Side-chain changes in a nanobody against a Streptomyces GYD domain-containing protein

The target, a GYD domain-containing protein from Streptomyces: MGKWIVVAQYGKGETYFTEVLRRLTGTRDEALEALRAATLTYGAPMREKWREVYRFPGGDSYLVIVKGAVSLTEYRIGIAEKVWDSNDPAVAKAVDASEGTYQDTPPAG

The starting binder, a nanobody (VHH): EVQLVESGGGLVQPGGSLRLSCAASGFTFKYYFMYWVRQAPGKGLEWVSEIFTSGKTKKYADSVEGRFTISRDNAKNTLYLQMNSLRPEDTAVYYCAKGELGGTLEEIVLKSRGQGTLVTVSS

The two are predicted to dock like this:
């Protein structure tokens, strides 16, 4: 069980946008199901001509290319797990327990 | 031209059962999460259940878990809610809704819900 977002990232002109499409509590597999559903429907123009969906290695993000009558838009859509929330300290504890001990050397200050 | 038509409501005694249906048209049903929501008299909208696109993943409000079962038939473009062990607190107008990305539950339901079907649970 974890807290997940489905997030889209795309450029428009010189501006970069990030949009959270959905929040859910569940397993990684449930988050992946929500991700796959989003790749099929997100960004649909009024007259969608075609859509191509590519999966990156690891399977937690996709490139989605959508052709409308006069538009061509590329989205990167993926999932991310919440690993910290200053308003809910239980989030960090639950993540640590599920992933085991994080033992890497701390970054040099 | 999204259309959602709920049916199957009625008057039932406490402990009884009803099966709601929602006929969908005007969109590719199998690509969308679907919801059941309800509105009791004088109250706001309450999320009841959600079903993912394949029909395998199902989510329920605590107040109905164990008593209600959501299902879908993607070949018939139909969503269902089997309601067992009904209580007077379940009295409400029930709506199905097409899952939209972004926005609040209220915004999603108001934009894509059907007319609803009334369920009355009374002695």
């Amino acid at each position: 069980m974890g807290k997940w977002i489905v997030v889209a990232q795309y450029g428009k002109g010189e501006t970069y946008f990030t949009e959270v499409l959905r929040r859910l509590t569940g397993t990684r597999d449930e988050a992946l199901e929500a991700l796959r559903a989003a790749t099929l429907t997100y960004g649909a123009p009024m007259r969608e001509k075609w859509r191509e969906v590519y999966r990156f290695p690891g399977g937690d993000s996709y490139l989605v290319i959508v052709k409308g009558a006069v538009s061509l838009t590329e989205y990167r859509i993926g999932i991310a797990e919440k690993v910290w929330d200053s308003n809910d300290p239980a989030v960090a504890k639950a993540v640590d327990a599920s992933e085991g001990t994080y033992q890497d050397t701390p970054p040099a200050g | 031209e999204v259309q959602l038509v709920e049916s199957g409501g009625g008057l039932v005694q406490p402990g009884g059962s009803l099966r709601l249906s929602c006929a969908a048209s005007g969109f590719t049903f199998k690509y969308y999460f679907m919801y059941w929501v309800r509105q009791a008299p004088g109250k706001g909208l309450e999320w009841v259940s959600e079903i993912f696109t394949s029909g395998k993943t199902k989510k329920y409000a605590d107040s109905v878990e164990g008593r209600f079962t959501i299902s879908r038939d993607n070949a018939k473009n139909t969503l269902y809610l089997q309601m067992n062990s009904l209580r007077p607190e379940d009295t409400a107008v029930y709506y199905c809704a097409k899952g939209e990305l972004g926005g609040t539950l209220e915004e999603i339901v108001l934009k894509s819900r059907g007319q609803g079907t009334l369920v009355t649970v009374s002695s």

The site on the target combines a helical surface (E30, E33, A34, A37, A38, L40, T41), strand residues (E19, L21, R22, L24, T25) and Y42 in a loop. Numbering runs sequentially along each chain, not by an antibody scheme. Every structure and binding effect described here is computed rather than measured. Each candidate carries mutations in the binder and is made from, and compared with, the reference, meaning the best design so far.

How would you rate T53->R in CDR2: helps, hurts, or neutral?

Prediction: It hurts badly. T53 only grazes target E33 and A37, and with arginine the binder cannot be placed reliably. The long side chain may not fit so near the helix.

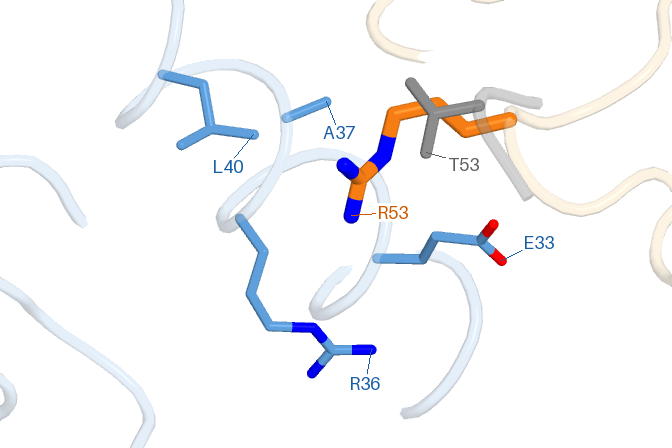
T53->R near target E33 and A37, with the old side chain gray, the new one orange and target residues blue. Throughout, dashed lines are the polar contacts of just the one model drawn; the text goes by what most predictions agree on, which may be fewer bonds.

Would you expect K59->L to loosen the binder's hold?

Prediction: Yes, greatly. K59 in CDR2 forms a salt bridge with target E30, while the leucine variant has no dependable bound arrangement. Removing a positive charge beside this acidic patch may be the cause.

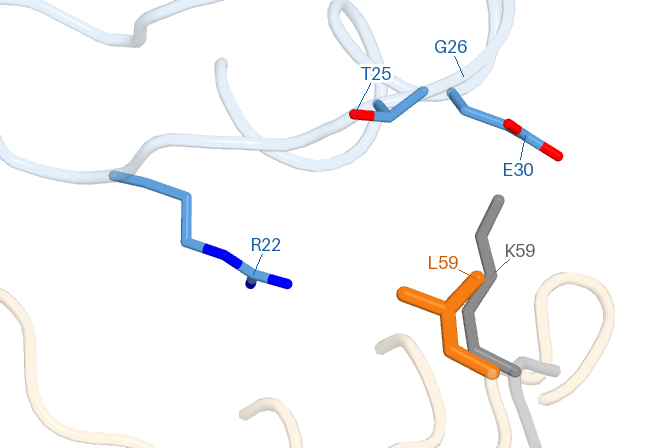
K59->L near target R22 and E30.

Should the F52->S variant bind worse than the reference?

Prediction: Yes, worse. F52 in CDR2 lies against target E30 and E33, and with serine the binding mode becomes uncertain. Serine is probably too small to cover the carbon stems of those glutamates.

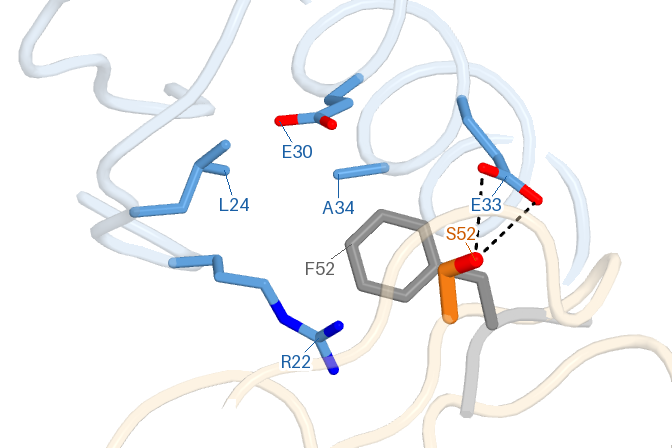
F52->S near target L24, E30 and E33.

Does F33->I in CDR1 help, hurt, or make no difference?

Prediction: It is about neutral, so F33 stays. The ring touches target R22, A34 and A37, whereas isoleucine reaches only A37. New contacts may compensate: binder Y35 hydrogen-bonds to target R22, and binder F52 meets target A34.

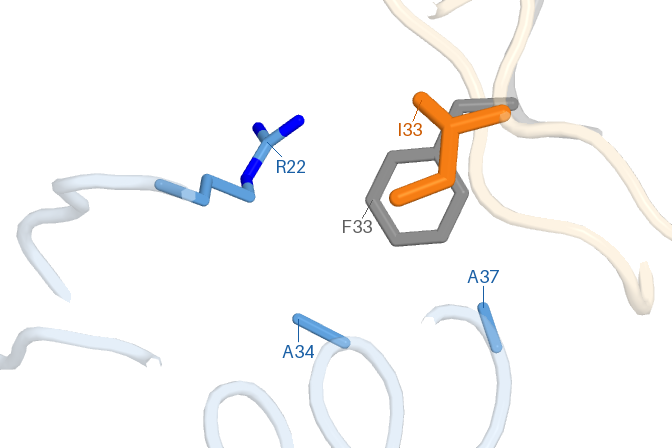
F33->I near target R22, A34 and A37.

Would you expect L101->F in CDR3 to weaken the grip?

Prediction: No, it tightens it greatly, and this becomes the reference. Leucine touches target L21, A38 and Y42. Phenylalanine keeps these and adds R22, A34 and A37, apparently filling the space between strand and helix better. Binder T53 also gains hydrogen bonds to target E33, while binder F33 loses touch with target R22.

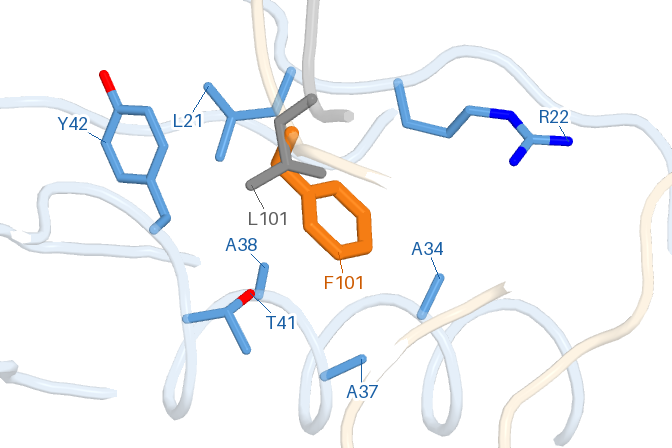
L101->F among target L21, R22, A34, A37, A38 and Y42.

Should Y31->R/Y32->Q/F52->Y bind worse than the reference?

Prediction: Yes, far worse. Binder Y31 and Y32 rest on target L40 and T41, and binder F52 on target E30 and E33. With all three replaced, no trustworthy complex emerges, and no single mutation can be blamed.

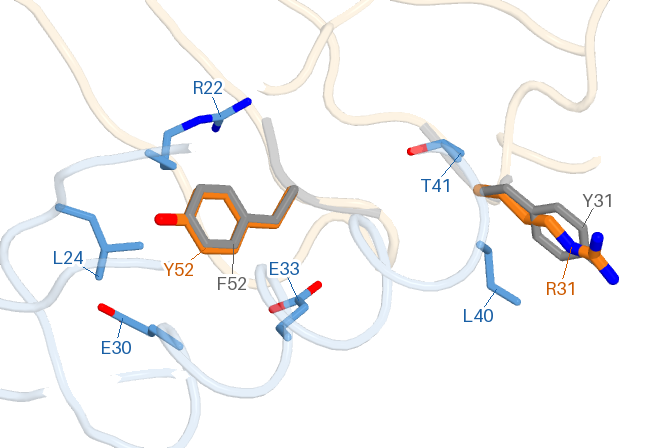
F52->Y and Y31->R near target E30, E33 and L40.

How does E50->Y/T53->N/T57->W rate: helpful, harmful, or neutral?

Prediction: Very harmful. In the reference, binder E50 pairs with target R22, binder T53 hydrogen-bonds to target E33, and binder T57 leans on target E30. The variant's placement is unclear. Lost polar contacts and added bulk could both contribute.

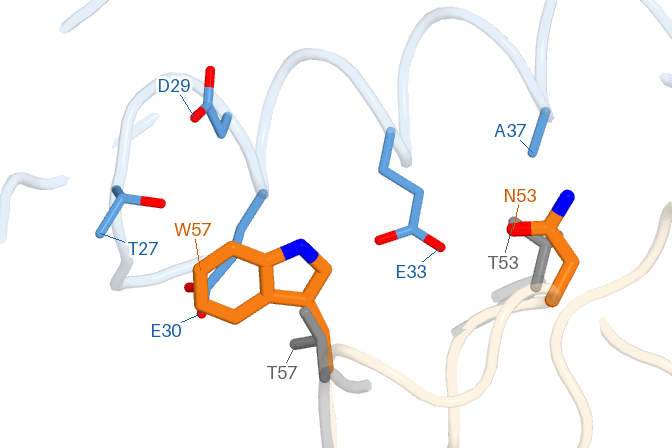
T57->W and T53->N laid onto the reference pose, near target E30 and E33.

Would you expect F52->E to loosen the hold?

Prediction: Yes, sharply. The ring that covers target E30 and E33 gives way to an acid, and the binder finds no convincing position. Charge repulsion probably compounds the lost packing.

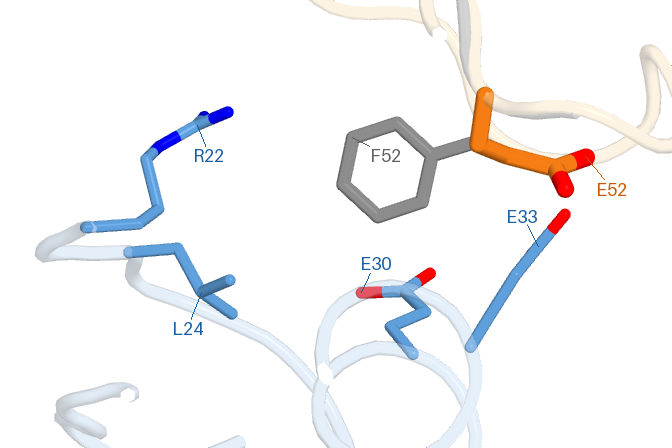
F52->E laid onto the reference pose, near target E30 and E33.

Should the F52->K variant bind less well than the reference?

Prediction: Yes, far less well. Lysine could in principle pair with target E30 or E33, yet it yields no reliable complex. This suggests that the ring's broad surface matters more here than a complementary charge.

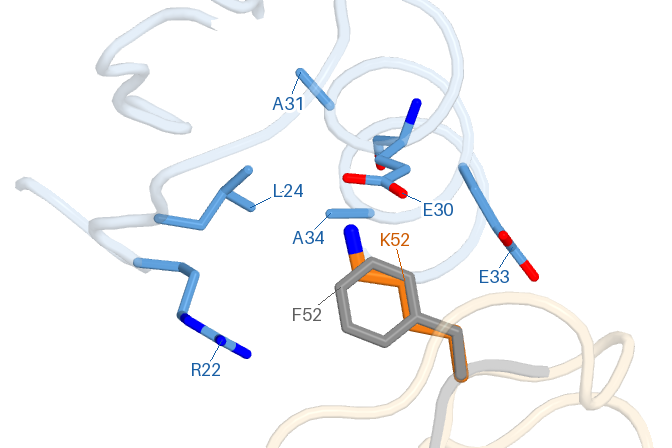
F52->K laid onto the reference pose, near target E30, E33 and A34.

Does F52->L/S54->V/F101->V help, hurt, or change nothing?

Prediction: It hurts severely. Two rings that lie against the target helix become smaller aliphatic groups, and binder S54 loses the hydroxyl that bonds to target E33. The new contacts are uncertain, and the three effects cannot be separated.

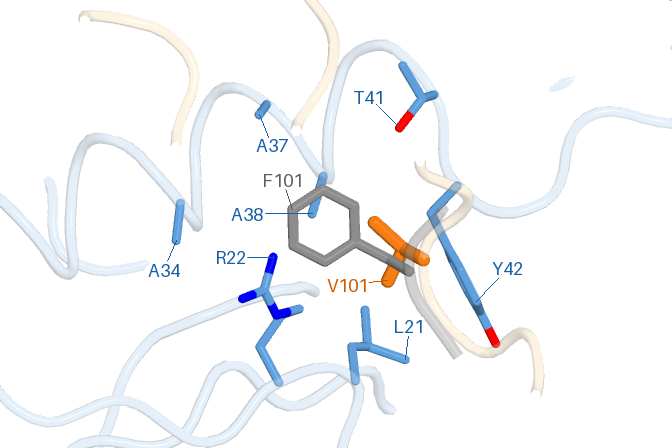
F101->V near target L21, A34, A37 and A38.

Would you expect F52->Q to weaken binding?

Prediction: Yes, greatly. Glutamine replaces the ring over target E30 and E33, leaving no well-defined bound position. Together with serine, glutamate and lysine, it points to a need for a large nonpolar surface here.

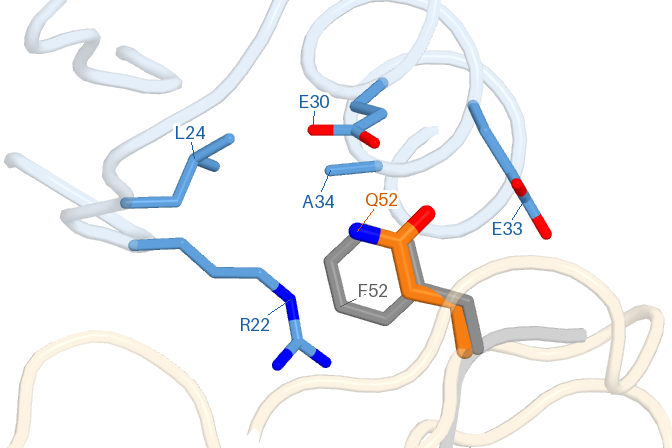
F52->Q near target L24, E30 and E33.

Should Y32->N in CDR1 bind worse than the reference?

Prediction: Yes, worse. Tyrosine rests against target T41, which the shorter asparagine hardly reaches. Binder F101 also loses its contact with target A34, so the tyrosine may help seat the neighbouring loop.

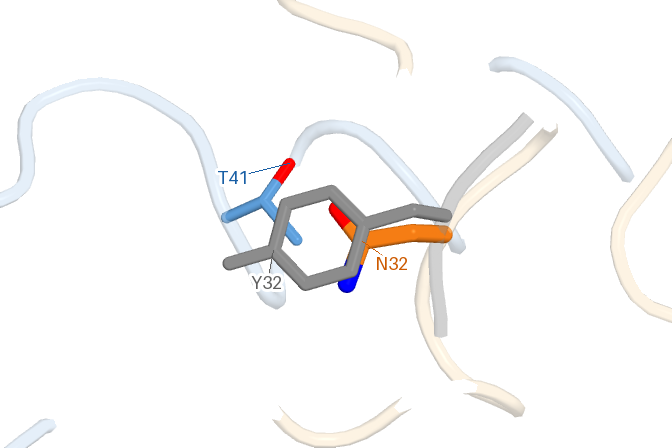
Y32->N beside target T41.

How would you rate G103->K in CDR3: helps, hurts, or neutral?

Prediction: It helps, and the reference now carries K103. Glycine just brushes target E19, and lysine makes no lasting contact with the target, so the contacts do not explain the gain.

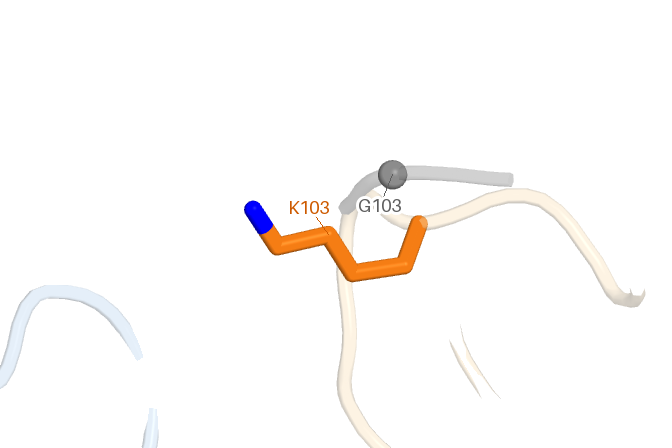
G103->K, with no target residue close enough to draw.

Would you expect S54->Y in CDR2 to loosen the grip?

Prediction: Yes, by a lot. S54 makes backbone and side-chain hydrogen bonds to target E33, which tyrosine scarcely touches. Binder T53 loses its bonds to that glutamate too, suggesting that the bulky ring displaces the turn.

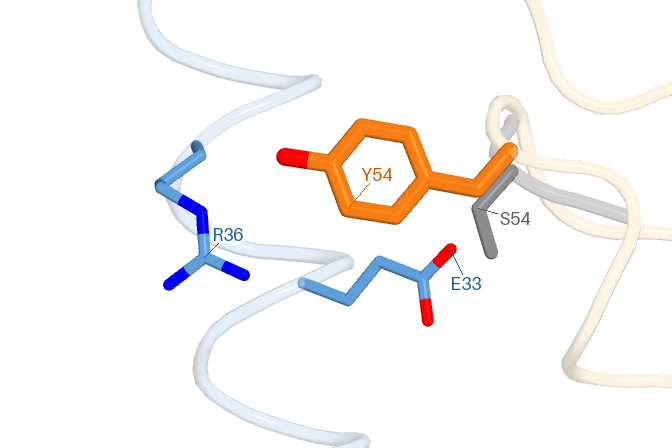
S54->Y near target E33 and R36.

Should Y31->N/F52->W/T57->V bind worse than the reference?

Prediction: No, it should bind better, and it becomes the reference. W52 keeps the contacts with target E30 and E33 and extends to L24 and A34. Binder N31 still meets target L40. Binder V57 stays against target E30 but lacks threonine's hydrogen bond to E33, and binder K59 loses its salt bridge, so neither interaction appears essential in this setting. The larger ring is a plausible source of the gain, but no candidate isolates it.

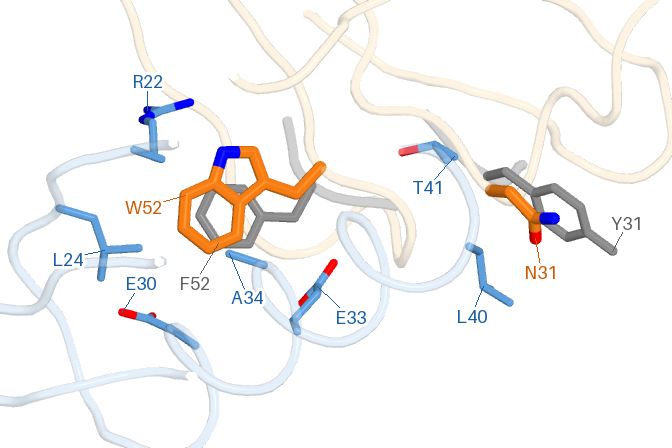
F52->W and Y31->N near target L24, E30, E33, A34 and L40.

Is Y32->F/V57->K/F101->I helpful, harmful, or neutral?

Prediction: Very harmful. Binder F32 still touches target T41, and binder K57 adds a salt bridge to target E30 and a hydrogen bond to the backbone of target T25. However, binder I101 loses the ring's contact with target R22, and binder K59 comes close to that like-charged arginine. These costs may outweigh the new bonds, though each mutation's share is unknown.

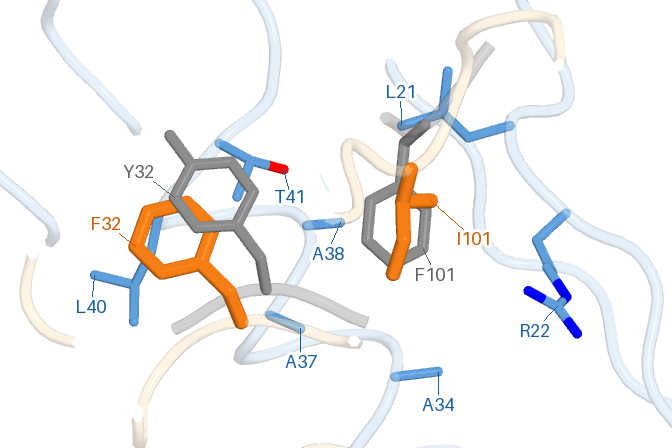
F101->I and Y32->F near target L21, R22, A38 and T41.

The best design overall is Y31->N/F52->W/T57->V/L101->F/G103->K. It is predicted to bind far better than the start, with a confidently modelled interface.

Its sequence: EVQLVESGGGLVQPGGSLRLSCAASGFTFKNYFMYWVRQAPGKGLEWVSEIWTSGKVKKYADSVEGRFTISRDNAKNTLYLQMNSLRPEDTAVYYCAKGEFGKTLEEIVLKSRGQGTLVTVSS

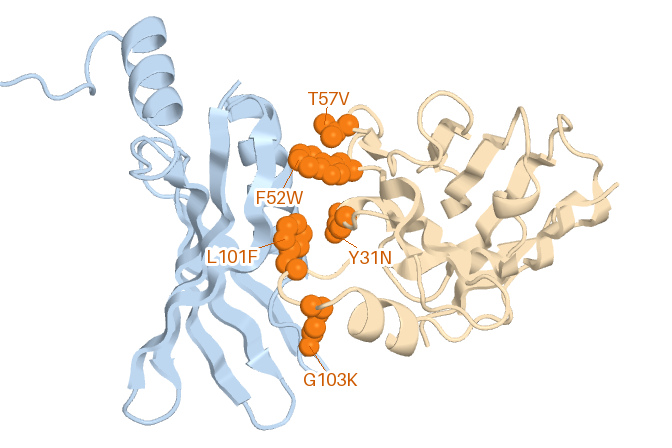
The final complex, with the target pale blue, the binder pale orange and side chains that differ from the start as orange spheres.

What does this target want from a binder?

The predictions favor large aromatic side chains at two binder positions. Phenylalanine at 101 spans target L21, R22 and the helix alanines, while tryptophan or phenylalanine at 52 covers target E30 and E33. They also favor keeping the small hydroxyl residues T53 and S54, which hydrogen-bond to target E33, and a ring at binder 32 against target T41. Binder E50 pairs with target R22, and binder G102 bonds backbone to backbone with target L21, though neither is tested alone. Binder position 33 tolerates isoleucine, and lysine is preferred to glycine at 103 for reasons that remain unclear.

The predictions argue against serine, glutamine or a charge at binder 52, bulky residues at 53 or 54, asparagine at 32 and leucine at 59. Aliphatic side chains at 101 also fare worse than the ring, although only leucine is compared on its own.